A leucine on a strand of the hydrogenase maturation factor HypA offers a binder both a nonpolar side chain to pack against and a backbone to hydrogen-bond with. The starting nanobody uses both.

HypA, the target: MHELSVARALLRQVERVARTHGVDAASGVVRRVNLRIGALSGIEPDLLARAFPEVARGSLAQGAVLSIEVVPVRVRCDDCGAESAVAANHLVCPVCASAHTHLVAGDELLLVSLDLEKANDV

Starting nanobody: DVQLVESGGGLVQAGGSLRVSCAASGRTDSINAMGWFRQAPGKEREFVAAISLLLDSTYYADSVKGRFTISRDSAKNTVYLQMNSLKPEDTAVYYCAAESTFLIGGFRREDEYDYWGQGTQVTVSS

This is the structural model for those sequences.
Amino acid sequence: MHELSVARALLRQVERVARTHGVDAASGVVRRVNLRIGALSGIEPDLLARAFPEVARGSLAQGAVLSIEVVPVRVRCDDCGAESAVAANHLVCPVCASAHTHLVAGDELLLVSLDLEKANDV
Amino acid sequence: DVQLVESGGGLVQAGGSLRVSCAASGRTDSINAMGWFRQAPGKEREFVAAISLLLDSTYYADSVKGRFTISRDSAKNTVYLQMNSLKPEDTAVYYCAAESTFLIGGFRREDEYDYWGQGTQVTVSS
Repeated sequence: MHELSVARALLRQVERVARTHGVDAASGVVRRVNLRIGALSGIEPDLLARAFPEVARGSLAQGAVLSIEVVPVRVRCDDCGAESAVAANHLVCPVCASAHTHLVAGDELLLVSLDLEKANDV
Repeated sequence: DVQLVESGGGLVQAGGSLRVSCAASGRTDSINAMGWFRQAPGKEREFVAAISLLLDSTYYADSVKGRFTISRDSAKNTVYLQMNSLKPEDTAVYYCAAESTFLIGGFRREDEYDYWGQGTQVTVSS
């Protein structure tokens, strides 16, 4: 299942980001993991939210809340230049009906930020 | 902390094939995707292909679909671009890039890649 592999990669990124702010398992905890997930990412938010606690068990991210922003699909039309929200299964410009579009948002899984708590803040 | 080294470029006749490779070293456990971009003289650098190291999914520019294949070895620190049915318009410097910010997506946009190789020249003669 892709969600476990992605959850493990997310934990590695969470640990790396926390470390750059001086937080590791001995010095603090992660309270919130703020994610952006696009409709075309191939990742179901509910499945990731169930997988992440399993991989985070015993880590500084144990018990962290996943806060997920679901990102709509947006395209830019190569013919008329409009940028529009579109259905994930219909990447056609709604202004001019051109199929010559490219994605500008909606295919991502991105760690946006962490909410951290250092041990001496308690 | 990640270095990328391309190899395998060269001169090839139109219709021929060439395989380029990119070896990653350093802190490679943070890499989520690797890809290839190319820049012809006087043109903007453009996306060619990418592979997600998390999902093993592959992505191609329309101009190379069906002719180029991106792959990786079992060690997952090296990616390859097999280029078949080469055309003179494929002539470019081919750059390897690695992405560690996005877990998924963004593989087509060069500003979303964190690390870049120095490039390898591919020249296709008519």

That leucine is target L109, held by L103 and I104 of the binder's CDR3 loop. Numbering is sequential along each chain, not by an antibody scheme. All swaps are in the binder, and each variant is compared with its parent, the best design so far. Structures and binding effects here are model predictions, not experimental findings.

## Variant 1

Problem: F102 packs against target E108, I104 contacts target I43 and L109, and R109 grazes target L103 and V104. What do F102I, I104H and R109F do?

Solution: Predicted affinity falls sharply, and no reliable pose emerges. Histidine may be too polar for the patch beneath I104, but the swaps cannot be separated.

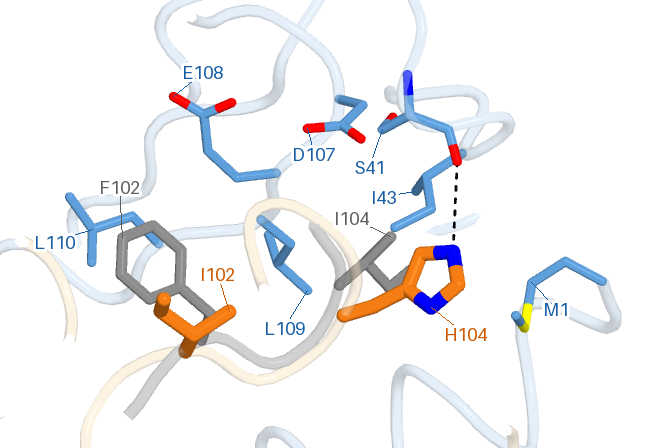
I104H and F102I near target I43, E108 and L109, with old side chains gray, new ones orange and target residues blue. The close-ups each come from a single predicted structure, whose polar contacts are dashed; the discussion ignores those that don't recur across predictions.

## Variant 2

Problem: T101 in CDR3 lightly touches target Q13 and L110. How does T101P fare?

Solution: The modelled interaction gets weaker, and the pose is uncertain. Proline restricts the backbone and removes its amide hydrogen, which may distort the loop.

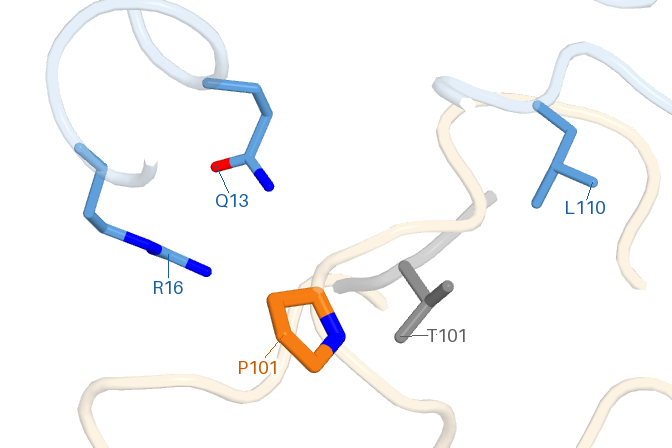
T101P near target Q13, R16 and L110.

## Variant 3

Problem: L55 in CDR2 just reaches target V6. What follows from L55F?

Solution: Predicted affinity rises, making this the parent. F55 rests against target V6 and A9, so the larger ring probably covers more of the helix's nonpolar face.

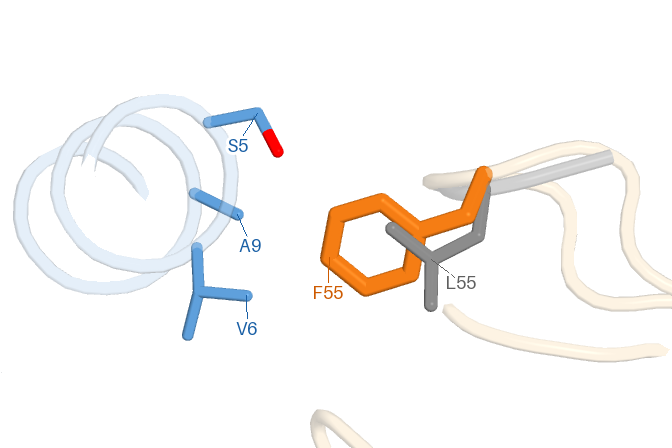
L55F near target S5, V6 and A9, with the old binder laid onto the new pose.

## Variant 4

Problem: N32 in CDR1 brushes target Q13 and R16. What does N32R do?

Solution: The swap is computed to be strongly unfavorable, leaving no dependable pose. A long, positive side chain may crowd the helix and repel target R16.

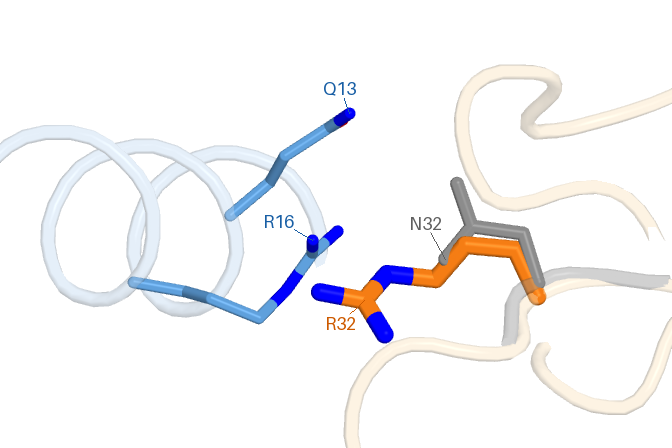
N32R near target Q13 and R16, overlaid on the parent's pose.

## Variant 5

Problem: Neither R108 nor D111 in CDR3 steadily contacts HypA. What happens with R108Y and D111E?

Solution: The modelled interaction gets stronger, and both swaps carry forward. Y108 lies against target L103, V104 and D107, hydrogen-bonding to D107, while binder R109 gains a salt bridge to target E108. E111 makes no lasting contact. The added packing and polar bonds plausibly explain the gain, though neither swap is tested alone.

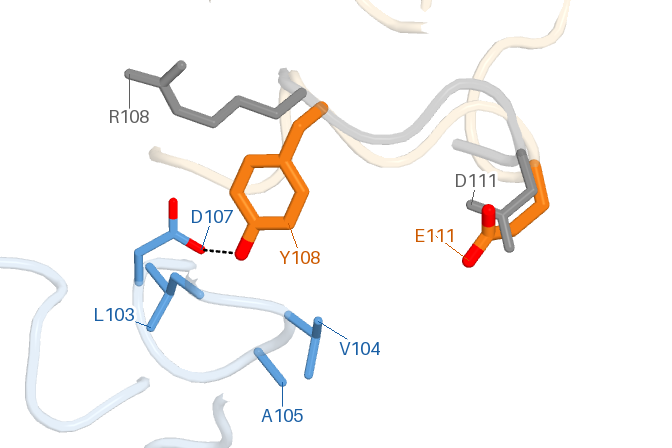
R108Y and D111E, with target L103, V104 and D107.

## Variant 6

Problem: F102 packs against target E108 and L110. R109 contacts target A105, hydrogen-bonds to the target V104 backbone and pairs with target E108. How do F102S and R109Q fare?

Solution: Predicted affinity falls. S102 only skims target L109 and L110, and Q109 keeps just the backbone bond. Losing the ring, the salt bridge or both is the likely cost.

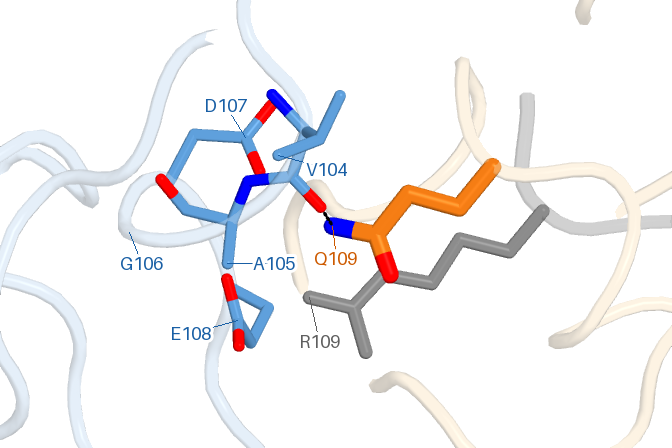
R109Q near target V104, A105 and E108.

## Variant 7

Problem: L54 in CDR2, and E99 and E112 in CDR3, lack steady target contacts. What do L54I, E99T and E112Y do?

Solution: The combination is computed to be favorable and becomes the parent. Y112 hydrogen-bonds to target E108 and packs against it and L110. I54 grazes target A9, while T99 has no stable contact.

Elsewhere, binder N32 gains a hydrogen bond to target Q13. Binder F102 moves from target E108 and L110 to A9 and L10, and binder L103 leaves target A9. This repacking may help, as may removing negative charge near an acidic strand, but no single swap can be credited.

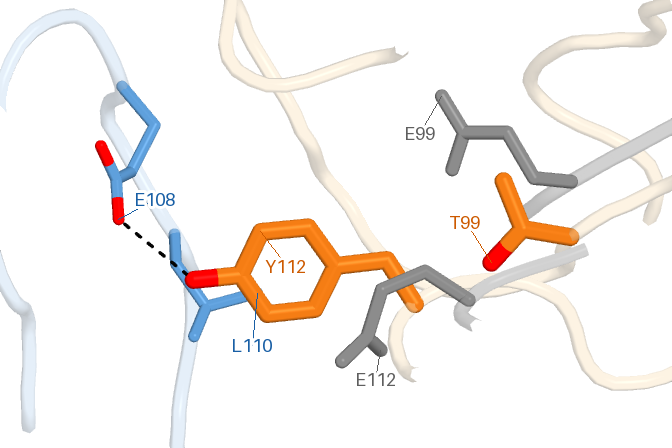
E112Y and E99T, with target E108 and L110.

## Variant 8

Problem: S30 in CDR1 brushes target R16, while Y112 contacts target L110 and hydrogen-bonds to target E108. What follows from S30N and Y112F?

Solution: Predicted affinity rises, and both swaps are kept. N30 still only brushes target R16, and F112 retains just the packing against target E108. The contacts do not explain the gain.

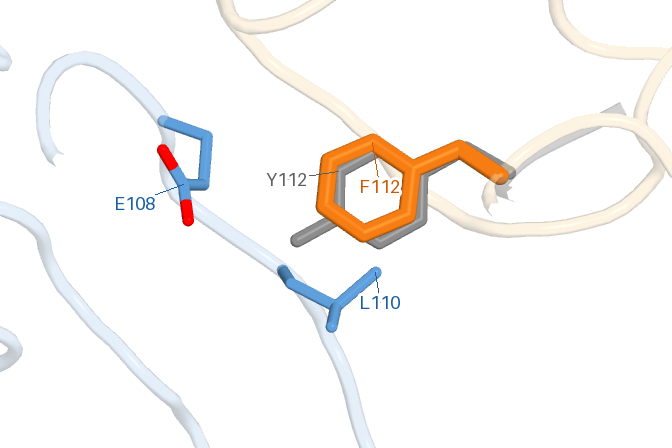
Y112F near target E108 and L110.

## Variant 9

Problem: R27 in CDR1 grazes target T20, N32 hydrogen-bonds to target Q13 and R16, and Y108 engages target V104 and D107. What happens with R27G, N32D and Y108R?

Solution: The modelled interaction gets much weaker. G27 and R108 make no steady contact. D32 bonds to target Q13 and forms a salt bridge with R16, and binder R109 gains contacts with target V104. These apparently cannot offset the losses, which include the tyrosine's packing.

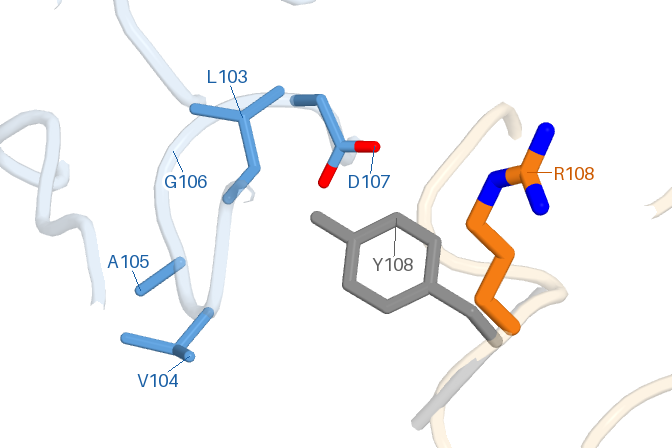
Y108R near target L103, V104 and D107.

## Variant 10

Problem: R27 grazes target T20, and G106 in CDR3 skims target D107 and E108. F102 nestles among target A9, L10, Q13, L109 and L111, bonding backbone to backbone with L111. How do R27Y, F102I and G106N fare?

Solution: Predicted affinity falls steeply, with no trustworthy pose. Removing the ring or the flexible glycine could unseat CDR3, though the cause is unresolved.

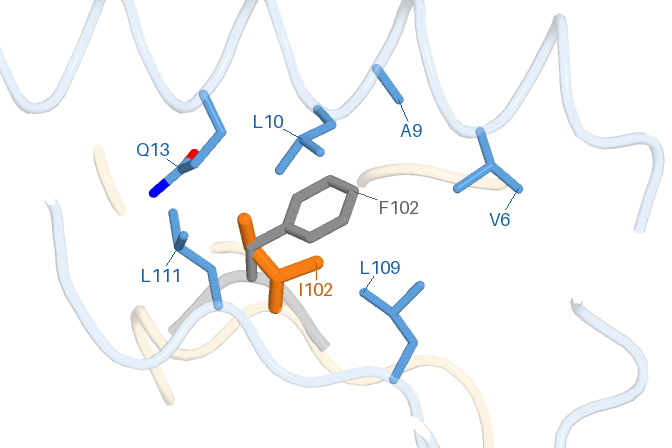
F102I near target A9, L10 and L111, overlaid on the parent's pose.

## Variant 11

Problem: N30 lightly touches target R16, as binder G106 does target D107 and E108. What do N30E and G106F do?

Solution: Together they are computed to be strongly unfavorable. E30 packs against target R16, and F106 against target A105 and E108, while binder R109 gains a bond to target V104. However, binder T101, I104 and Y108 lose packing with target L110, I43 and V104, respectively. Bulk in place of glycine may displace the loop.

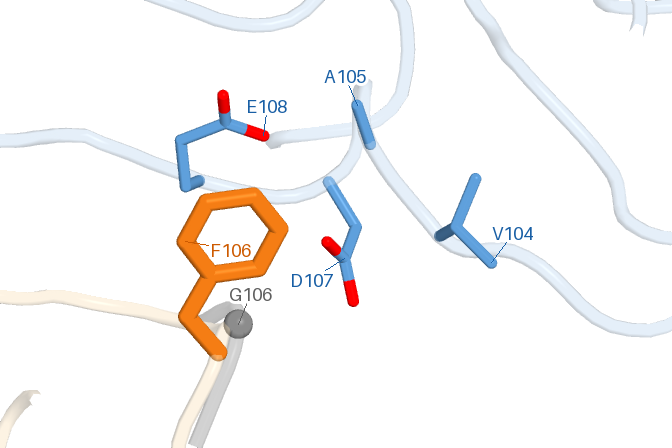
G106F near target A105, D107 and E108.

## Variant 12

Problem: N32 hydrogen-bonds to target Q13 and R16, and F102 sits between the target's helix and strand. What follows from N32I and F102Y?

Solution: The modelled interaction gets weaker. Y102 preserves the ring's contacts, but I32 merely packs against target Q13. Binder I104 loses target I43, although binder L103 and F112 gain target L110. The missing hydrogen bonds may matter, as may a hydroxyl in nonpolar surroundings.

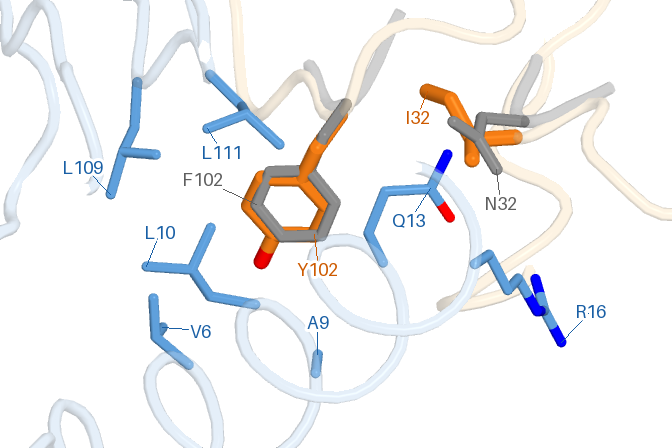
F102Y and N32I near target L10, Q13, R16 and L111.

## Variant 13

Problem: F102 contacts target A9, L10, Q13, L109 and L111. What does F102I do alone?

Solution: Predicted affinity falls sharply, and the binder cannot be placed reliably. The shorter, branched isoleucine probably cannot fill the ring's space. This swap could suffice to explain variant 10.

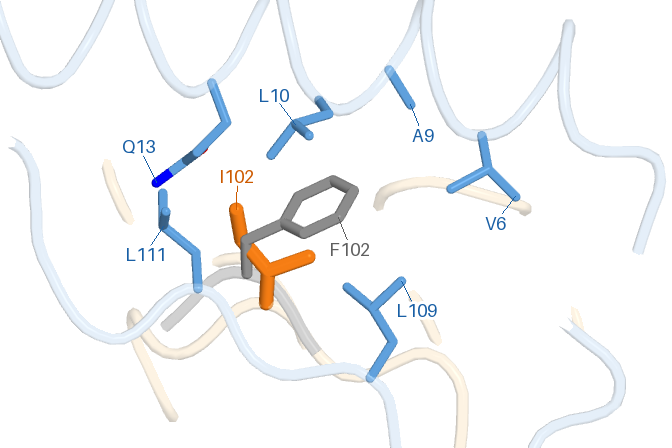
F102I near target A9, L10, L109 and L111, overlaid on the parent's pose.

## Variant 14

Problem: N30 brushes target R16, F55 rests on target M1 and A9, and binder G106 skims target D107 and E108. How do N30D, F55A and G106A fare?

Solution: This set is computed to be unfavorable. D30 forms a salt bridge with target R16, A106 meets target E108, and binder R109 gains target V104. But A55 loses steady contact, and binder I104 and Y108 lose target I43 and V104, respectively. The lost nonpolar packing probably outweighs the additions.

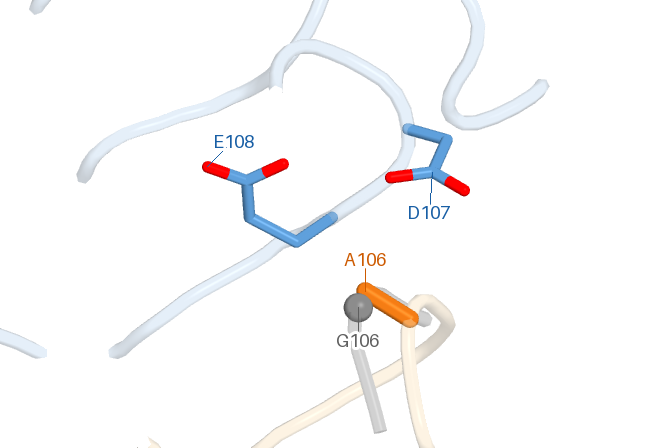
G106A near target D107 and E108.

## Variant 15

Problem: F102 spans the target's helix and strand, while R109 contacts target A105 and forms a salt bridge with target E108. What happens with F102Y and R109W?

Solution: The modelled interaction gets far weaker, without a reliable pose. Since Y102 keeps its contacts in variant 12, suspicion falls on tryptophan's bulk and the lost charge, though R109W is not tested alone.

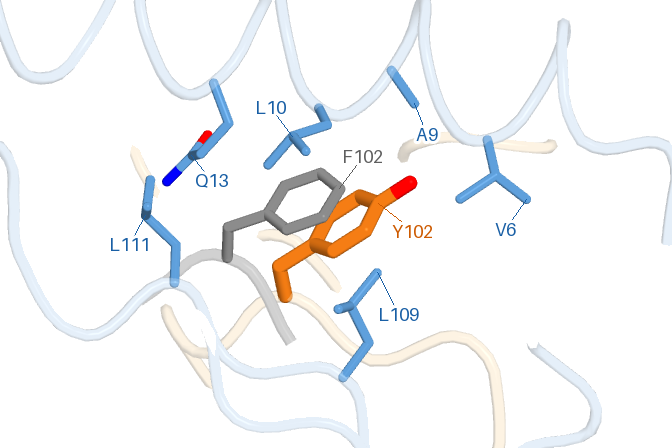
F102Y near target A9, L10, Q13 and L111.

## What HypA wants from a binder

Variant 8 is the best overall, with a confidently modelled interface and predicted affinity far above the start. It carries S30N, L54I, L55F, E99T, R108Y, D111E and E112F.

Final nanobody: DVQLVESGGGLVQAGGSLRVSCAASGRTDNINAMGWFRQAPGKEREFVAAISLIFDSTYYADSVKGRFTISRDSAKNTVYLQMNSLKPEDTAVYYCAATSTFLIGGFYREEFYDYWGQGTQVTVSS

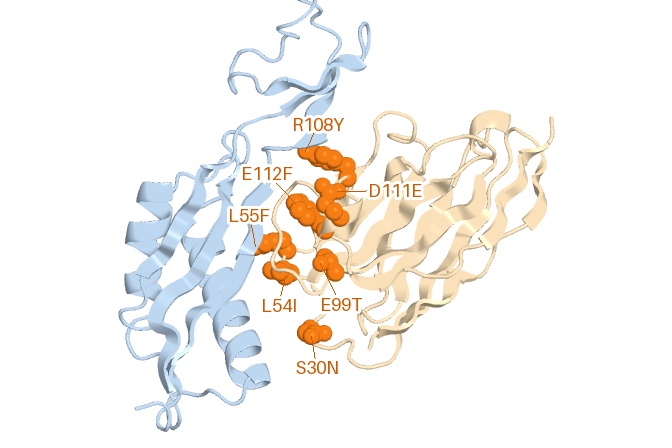
The final complex, with HypA pale blue, the binder pale orange and side chains that differ from the start as orange spheres.

The predictions favor a CDR3 that pairs with the target backbone at L109 and L111. Phenylalanine at binder 102 fills the space between helix and strand, and nonpolar I104 covers target V6 and I43. Another phenylalanine at binder 55 covers target M1 and A9. Single swaps support both rings.

With less direct evidence, the predictions favor a small hydrogen-bonding asparagine at binder 32 for target Q13 and R16, and tyrosine at binder 108 for target V104 and D107. Target E108 is met by the binder's positive R109 and aromatic F112.

They disfavor isoleucine at binder 102, proline at 101 and arginine at 32. Every variant replacing binder G106 or R109 also loses predicted affinity, though always alongside other swaps. New salt bridges to target R16 do not rescue variants that give up established packing.